The target is a bacterial SDR family oxidoreductase.

Target sequence: MKNVVVIGANGAIGSAFVSSYVNDSNIENIFSLGRAEIKHSSNKIKHFIADITDESAVANFACSLDVNLDEVIIATGILHADGINPEKSIKDIDVKTFGEVLRINTIGPAIIGKHLLPLLNNQSKSVMAFLSARVGSISDNKLGGWYAYRASKSALNQVIKNFSIEIGRRNKHAIVIGFQPGTVDSNLSKPFQKNVNKDKLFTPEFSVEKMAHVIKNLTFEDSGNIFDWSGDIINP

Starting minibinder: EKTEEEKKAIKAELTEVMVREYSKIPGAPPREEMRKVFSKMTEEQAYELISSMQPYQGKYGIDLEELASVFFR

Predicted complex (target, then binder):
């Protein structure tokens, strides 16, 4: 029986992970953290309400867990929010919004990882997965734009790599990765092939289904990589 | 500052450019089907679609510069 954590449980992807775990007979406990109540109904769920950008709240959450963790999903991040829009040109770069995007997309996940990584199961396979993005890849960047978002995901990818290296020295069972979720993959030709239900391709549930399959097949050698929802490695 | 009419026109132009360029890729669906899907995309989805065409640029003559020009307008 496995114990799992979902951070960002009120978001579309986080909520879909909670639903997927509820339906999995191998899951004993789902420790979910978000800013508000969730609508899921299951005795497996232990839901916590806190500001996930508040380190004390994250630390208290982590301390309250009396079990080793088998899967940890960090489903946080923003592309845009009230007063924050992705930059279309150099002149749109703004110090306040740039800083806020970094705080939410890079610093928050790093602090969450700091407190939860020590709880990963060290006797059997355990996985910590962060939502990242293909636009964090520098080598794949041809279009430009979206200065703060791209930078924040590039920085997150480096944090993920450092986590994988350091925890891997002490826990040979821990795997730390990032994911591009499957709401829109950069390769839409795959969705139009006959073997994929096109109505499902842009749903959080489909994205979670594919990511869960990738997680099931991970090995220690995969740690530190960023995957798309189909299981392909995204270049740094 | 752009008006709602200007934003709508830019989105319509972007949709047509995305349909045209994506249709150059073998196996692309009929243009009307693509138009229905692409016209409803969020800005994030459109960006990711345009980015997905990058591997096909040289092989099928995808005009990424025009796509970017309209997208960042």
């Amino acid at each position: 029986m496995k114990n799992v954590v979902v951070i960002g449980a009120n978001g579309a992807i986080g909520s879909a992970f909670v639903s997927s775990y509820v339906n999995d007979s191998n899951i004993e406990n789902i420790f979910s953290l978000g800013r508000a109540e969730i609508k899921h109904s299951s005795n497996k769920i232990k839901h916590f309400i806190a500001d996930i950008t508040d380190e004390s709240a994250v630390a208290n959450f982590a301390c309250s867990l009396d079990v080793n963790l088998d899967e940890v999903i960090i489903a946080t991040g923003i592309l845009h929010a009230d007063g924050i829009n992705p930059e279309k040109s150099i002149k749109d770069i703004d110090v306040k919004t740039f800083g806020e995007v970094l705080r939410i997309n890079t610093i928050g996940p790093a602090i969450i990882g700091k407190h939860l990584l020590p709880l990963l199961n060290n006797q059997s396979k355990s996985v910590m997965a962060f939502l990242s993005a293909r636009v964090g890849s520098i080598s794949d960047n041809k279009l430009g734009g979206w200065y703060a978002y791209r930078a924040s995901k590039s920085a997150l990818n480096q944090v993920i790599k450092n986590f994988s290296i350091e925890i891997g020295r002490r826990n040979k069972h821990a795997i730390v990765i990032g994911f591009q979720p499957g709401t829109v993959d950069s390769n839409l030709s795959k969705p139009f092939q006959k073997n994929v239900n096109k109505d499902k391709l842009f749903t959080p549930e489909f994205s979670v289904e594919k990511m869960a399959h990738v997680i099931k097949n991970l090995t220690f050698e995969d740690s530190g990589n960023i995957f798309d929802w189909s299981g392909d490695i995204i270049n740094p | 500052e752009k008006t709602e009419e200007e934003k709508k026109a830019i989105k319509a132009e972007l949709t047509e450019v995305m349909v045209r360029e994506y249709s150059k890729i073998p196996g692309a669906p009929p243009r009307e089907e693509m138009r229905k899907v692409f016209s409803k995309m969020t800005e994030e989805q459109a960006y990711e679609l345009i980015s997905s065409m990058q591997p096909y640029q040289g092989k099928y003559g995808i005009d990424l510069e025009e796509l970017a020009s309209v997208f960042f307008r």

The structures and binding effects described here, however plausible, are computed predictions rather than measurements.

Should the design with P29->Y, E33->Y, S52->N and F72->E be considered a gain-of-binding variant? In the starting binder, our initial reference, P29 rests on target F192, E33 grazes target F192 and K198, S52 meets target S186, and F72 lies against target K88 and L143 to G145.

Result: No, it is predicted to lose binding, and the reference stays. The binder cannot be placed reliably. Putting a charge where F72's ring meets the target's loops may be costly, but any of the mutations could contribute.

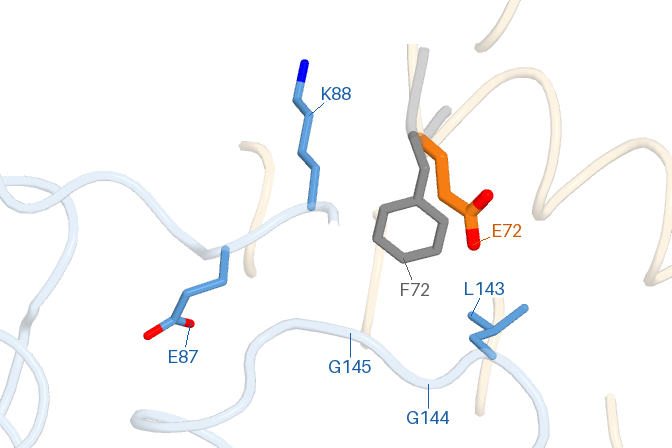
F72->E near target E87, K88 and L143 to G145, with the old side chain gray, the new one orange and target residues blue. In every panel, a dashed line is a polar contact in that particular model; the description keeps to bonds found in a majority of the models.

Would E44->D, Y47->R, E48->Q and S52->E, all in helix 3, hurt how this binder sticks? E44, E48 and S52 touch target L79, V184 and S186, respectively. Y47 nestles among target V135, L143, W146 and R150, hydrogen-bonding to the arginine.

Result: Yes, they are predicted to hurt badly. No convincing complex forms. One suspect is R47, which would bring positive charge into a largely hydrophobic patch beside target R150.

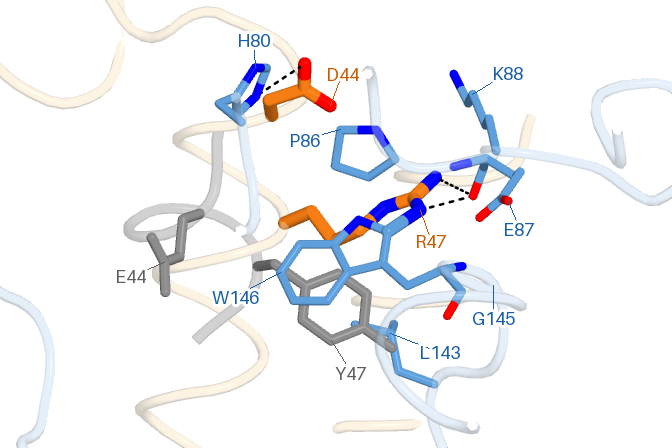
Y47->R and E44->D, with target H80, K88, L143 and W146.

Does A28->Y strengthen binding? A28 sits in a binder loop and has no lasting contact with the target.

Result: No, predicted binding stays about the same, so the mutation is not kept. Y28 leans on target L188 and S189 and hydrogen-bonds to their backbone. Meanwhile, binder Y22 loses its hydrogen bond to target L188, and binder Q45 and S52 lose their packing, so the changes may cancel.

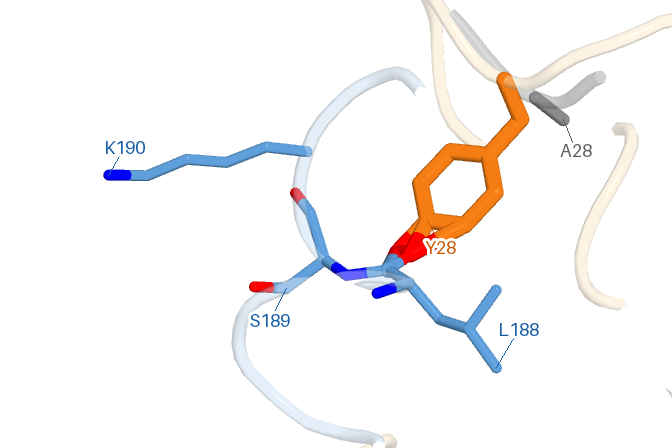
A28->Y beside target L188, S189 and K190.

Tighter or looser binding after P29->T, E43->F, Y47->I and E48->I? P29 touches target F192 and E48 target V184. E43, in helix 3, forms a salt bridge with target K88 and touches target W146, while Y47 fills the patch beside target R150.

Result: Looser, by prediction, with no dependable binding geometry. The new helix residues are hydrophobic, but they can supply neither the salt bridge nor tyrosine's hydrogen bond, which may explain the loss.

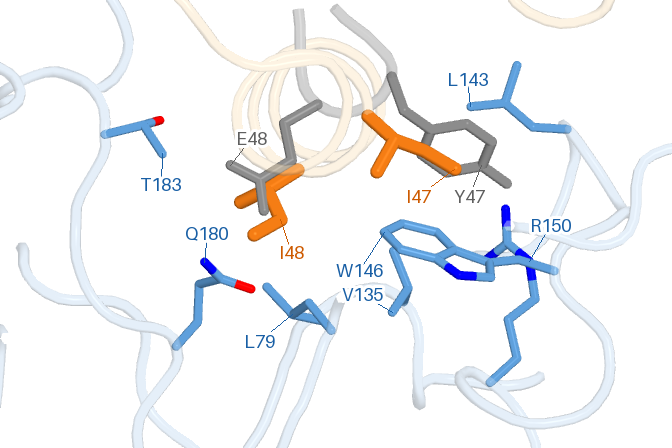
Y47->I and E48->I, with target V135, L143, W146 and R150.

Is the P29->R design better, worse or the same as the reference? This replaces only the loop proline that rests on target F192.

Result: About the same in the prediction, and the reference stands. R29 merely brushes target L188. Elsewhere, binder M41 meets target V184 and binder E48 forms a salt bridge with target R134, while S52 leaves target S186. The proline appears replaceable.

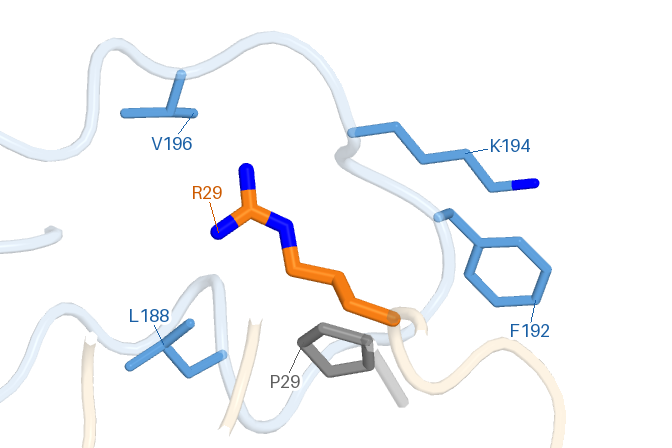
P29->R, with target L188, F192, K194 and V196.

Might the design with A28->Y, Q45->E, S51->E and E65->D be expected to bind more poorly? In helix 3, Q45 touches target V184 and S51 just reaches target L143. Neither A28 nor E65, in helix 4, holds a contact.

Result: No, it is predicted to bind better and becomes the reference. The binder shifts, with E51 lying against target V135 and forming a salt bridge to target R150. Y28 meets target P191 and F192, while E45 and D65 make no stable contact.

Binder Q54 gains hydrogen bonds to the backbone of target K142 and L143, and binder L64 reaches target K142. In exchange, Y22 lets go of target L188, and Y47 keeps only its hydrogen bond with target R150. The new charge pair is a plausible source of the gain, especially as A28->Y alone was neutral, but this design does not isolate it.

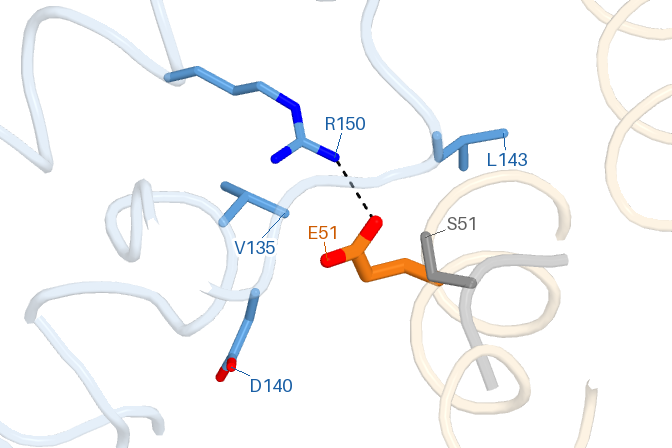
S51->E among target V135, D140, L143 and R150.

Should L64->W count as a gain-of-binding mutation? In the new reference, this helix 4 leucine lies against target K142 and L143.

Result: No, it is predicted to lose binding. W64 retains only target L143, and binder Q54 loses its hydrogen bonds to the backbone of target D140, K142 and L143. The bulky ring probably disturbs the fit against that loop.

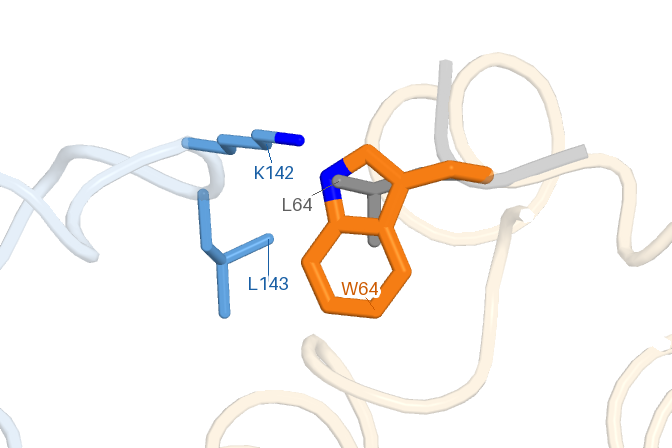
L64->W beside target K142 and L143.

Would E43->Q, Y47->I, L49->D and S52->E hurt the binder's grip? E43 pairs with target K88, and Y47 now hydrogen-bonds to both target R150 and the backbone of target G144. L49 and S52, also in helix 3, have no regular partners.

Result: Yes, a large loss is predicted, and the binder finds no clear position. Giving up the salt bridge and the tyrosine is a likely cause, though the added acids may also matter.

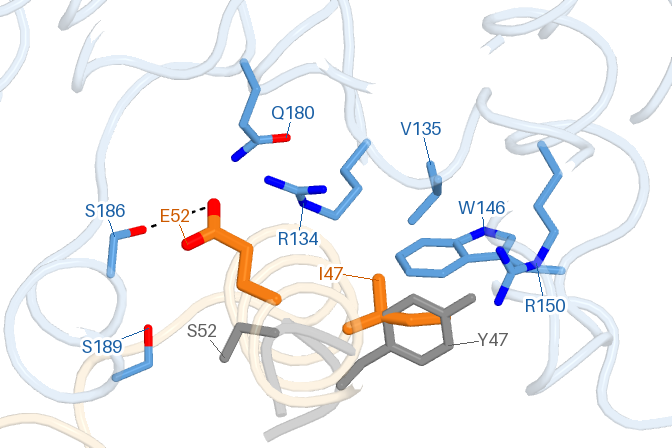
Y47->I and S52->E, with target R134, V135, W146, R150 and S186.

Does combining F38->W, E45->K, E51->D and L64->Q strengthen binding? F38, in helix 2, and E45 lack stable contacts. E51 pairs with target R150, and L64 rests on target K142 and L143.

Result: No, predicted binding gets much weaker, with no trustworthy complex to inspect. Aspartate keeps the charge at binder position 51 but may be too short to reach target R150, and Q64 gives up a hydrophobic surface.

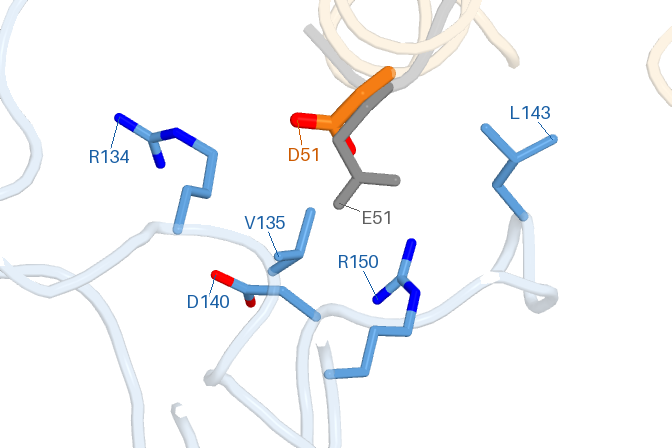
E51->D, laid onto the reference's pose, near target R134, V135 and R150.

Tighter or looser after E45->F, Q54->F, Q57->W and F72->L? In helix 3, E45 has no firm partner, Q54 bonds to the target backbone at D140, K142 and L143, and Q57 skims target K142. In helix 4, F72 covers target K88 and L143 to G145.

Result: Much looser, as modelled, and the binder's placement is uncertain. Phenylalanine cannot replace Q54's hydrogen bonds, and leucine offers less surface than F72, so either change could contribute.

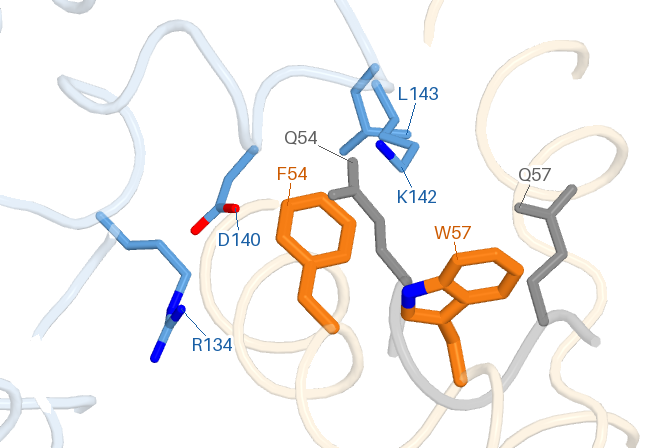
Q54->F and Q57->W, with target R134, D140, K142 and L143.

Is E51->H better, worse or the same as the reference? The glutamate touches target V135 and makes the salt bridge to target R150.

Result: Worse, the prediction says. H51 still touches target V135, adds target R134 and hydrogen-bonds to target R150. Histidine is mostly uncharged, so the loss suggests that a hydrogen bond and extra packing cannot make up for the charge pair.

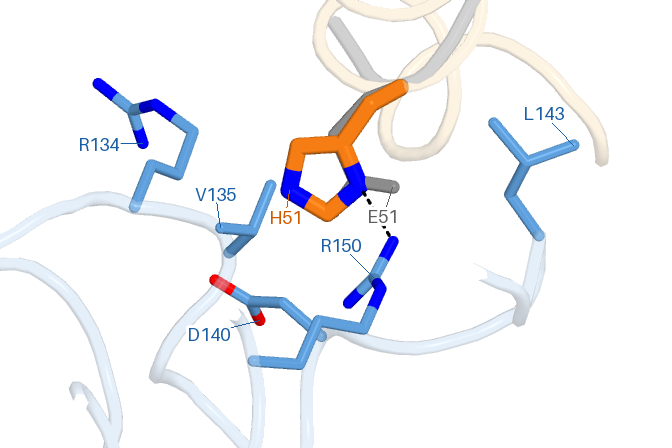
E51->H near target R134, V135 and R150.

Might E45->Y with S52->E be expected to bind more poorly? Neither helix 3 residue consistently touches the target in the reference.

Result: Yes, far poorer binding is expected, and no reliable arrangement emerges. The reference's contacts do not explain this. S52->E also appeared in earlier large losses, though never alone.

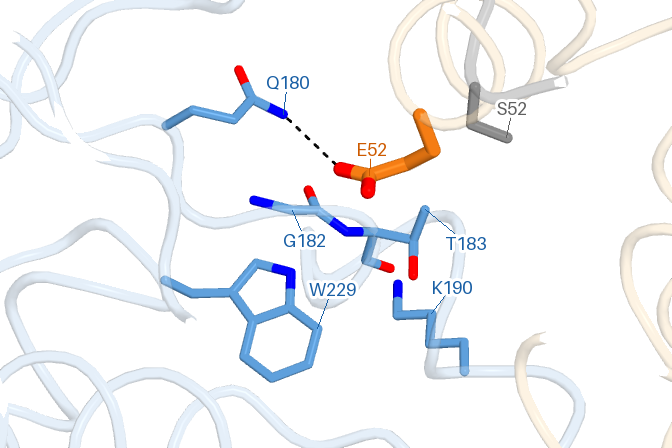
S52->E, with target Q180, G182, T183, K190 and W229.

Should E51->Q with Q54->H be considered a gain-of-binding design? E51 pairs with target R150, while Q54 hydrogen-bonds along the target's D140 to L143 loop.

Result: No, it loses predicted binding. The binder shifts, and Q51 hydrogen-bonds to target R150 and the backbone of target D140 and L143, but binder H54 and L64 disengage. New contacts, including a hydrogen bond from binder E43 to target H80, apparently cannot offset losing the salt bridge and the original hold on the loop.

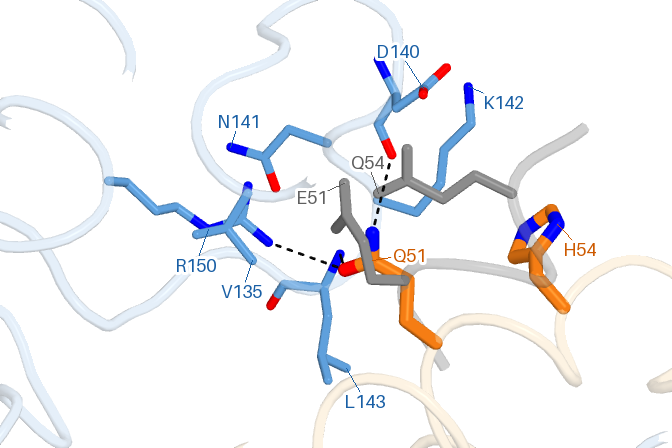
E51->Q and Q54->H, with target D140 to L143 and R150.

Would E48->K and I50->N hurt how the binder sticks? Both sit in helix 3, where E48 lightly touches target T183 and I50 presses against target L143.

Result: Yes, they are predicted to hurt severely, leaving no well-defined complex. Polar asparagine is probably a poor partner for the target's leucine, and the charge reversal may be unwelcome at a site containing target R134 and R150.

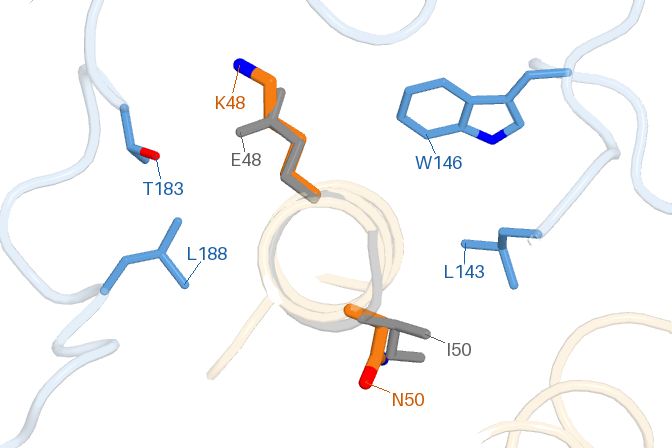
E48->K and I50->N, laid onto the reference's pose, with target L143, W146, T183 and L188.

Does Y47->Q on its own strengthen binding? The tyrosine sits against target V135, L143 and W146 and hydrogen-bonds to target R150 and the target's G144 backbone.

Result: No, computed binding is far weaker, and the binder has no settled position. Here the loss belongs to a single mutation. Glutamine can form hydrogen bonds, so what it likely lacks is the ring's reach and broad hydrophobic face.

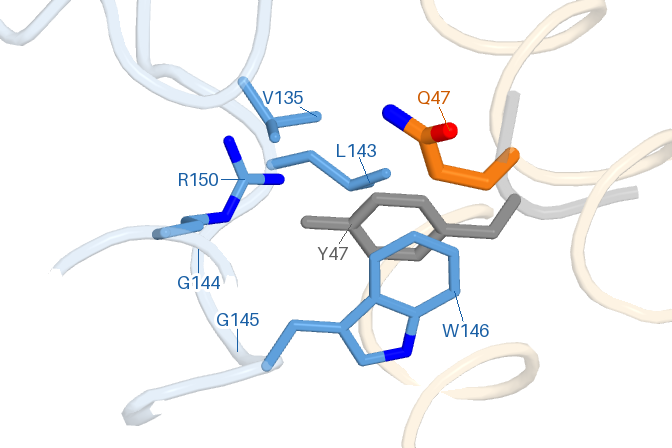
Y47->Q among target V135, L143, G144, W146 and R150.

Tighter or looser after V37->T and E44->I? V37, in helix 2, has no persistent contact, while E44, in helix 3, lies against target L79 and W146.

Result: Tighter, by prediction, and both mutations join the reference. I44 touches target L79, H80 and W146, whereas T37 shows no stable contact in this comparison. Binder E43 and E48 gain packing against target K88 and W146, respectively, though L64 slips off target L143. Isoleucine probably suits this hydrophobic patch better than glutamate, but T37 may share the credit.

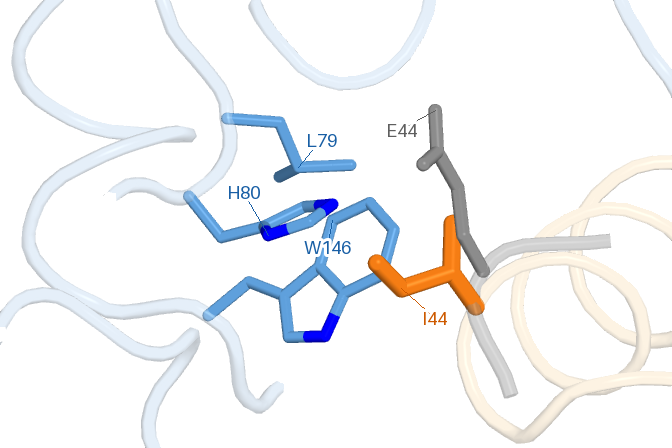
E44->I beside target L79, H80 and W146.

Is F71->L better, worse or the same as the reference? This helix 4 phenylalanine leans on target K88 and hydrogen-bonds to it through its own backbone.

Result: Better in the prediction, so it becomes the reference. L71 contacts target L143 instead, and binder L64 regains that same partner. The smaller side chain may let helix 4 settle more snugly around the target's leucine.

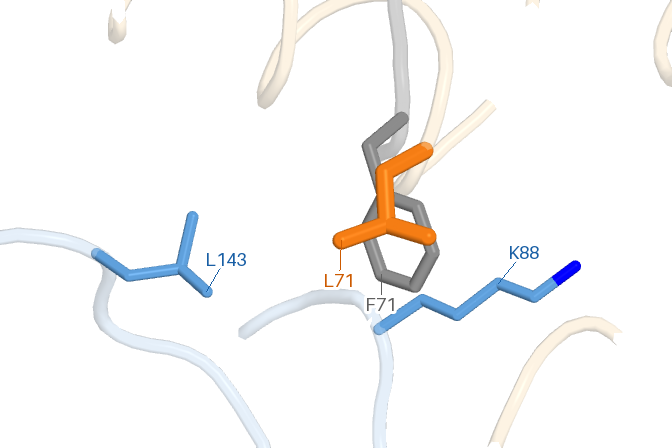
F71->L, with target K88 and L143.

That design is the best overall and is predicted to bind far better than the start, with a confidently modelled interface. It carries A28->Y, V37->T, E44->I, Q45->E, S51->E, E65->D and F71->L.

Final minibinder: EKTEEEKKAIKAELTEVMVREYSKIPGYPPREEMRKTFSKMTEIEAYELIESMQPYQGKYGIDLDELASVLFR

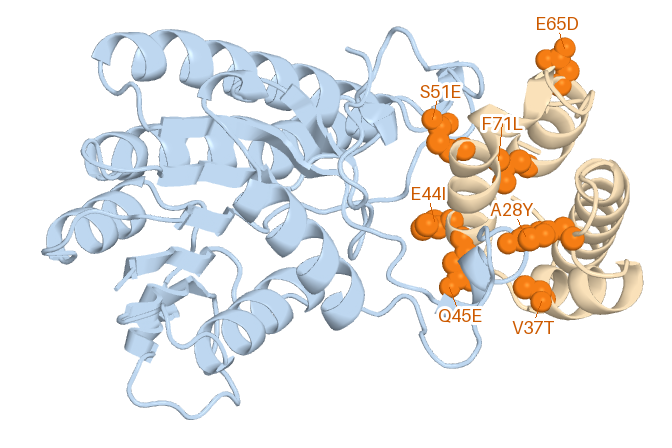
The whole final complex, with the target pale blue, the binder pale orange and side chains that differ from the start as orange spheres.

Against this target, the predictions favor an interface built on binder helix 3. It needs tyrosine at 47 against target L143 and W146, and glutamate at 51 to pair with target R150. With less direct support, they also favor glutamate at 43 for target K88, isoleucine at 44 for the patch around target L79, and glutamine at 54 for the backbone near target D140.

Around that core, hydrophobic side chains of the appropriate size are preferred. Binder I50, L64, L71 and F72 surround target L143, with leucine outperforming the aromatic alternatives tried at 64 and 71. Binder Y28, M34, F38, L49 and M53 gather around target F192 in the final model, although their individual value is less certain.

The predictions argue against replacing Y47, removing the charge at 51 or putting tryptophan at 64. Combined mutations also suggest caution with shortening E51, making position 50 polar, placing lysine at 48 or glutamate at 52, and replacing Q54 or F72.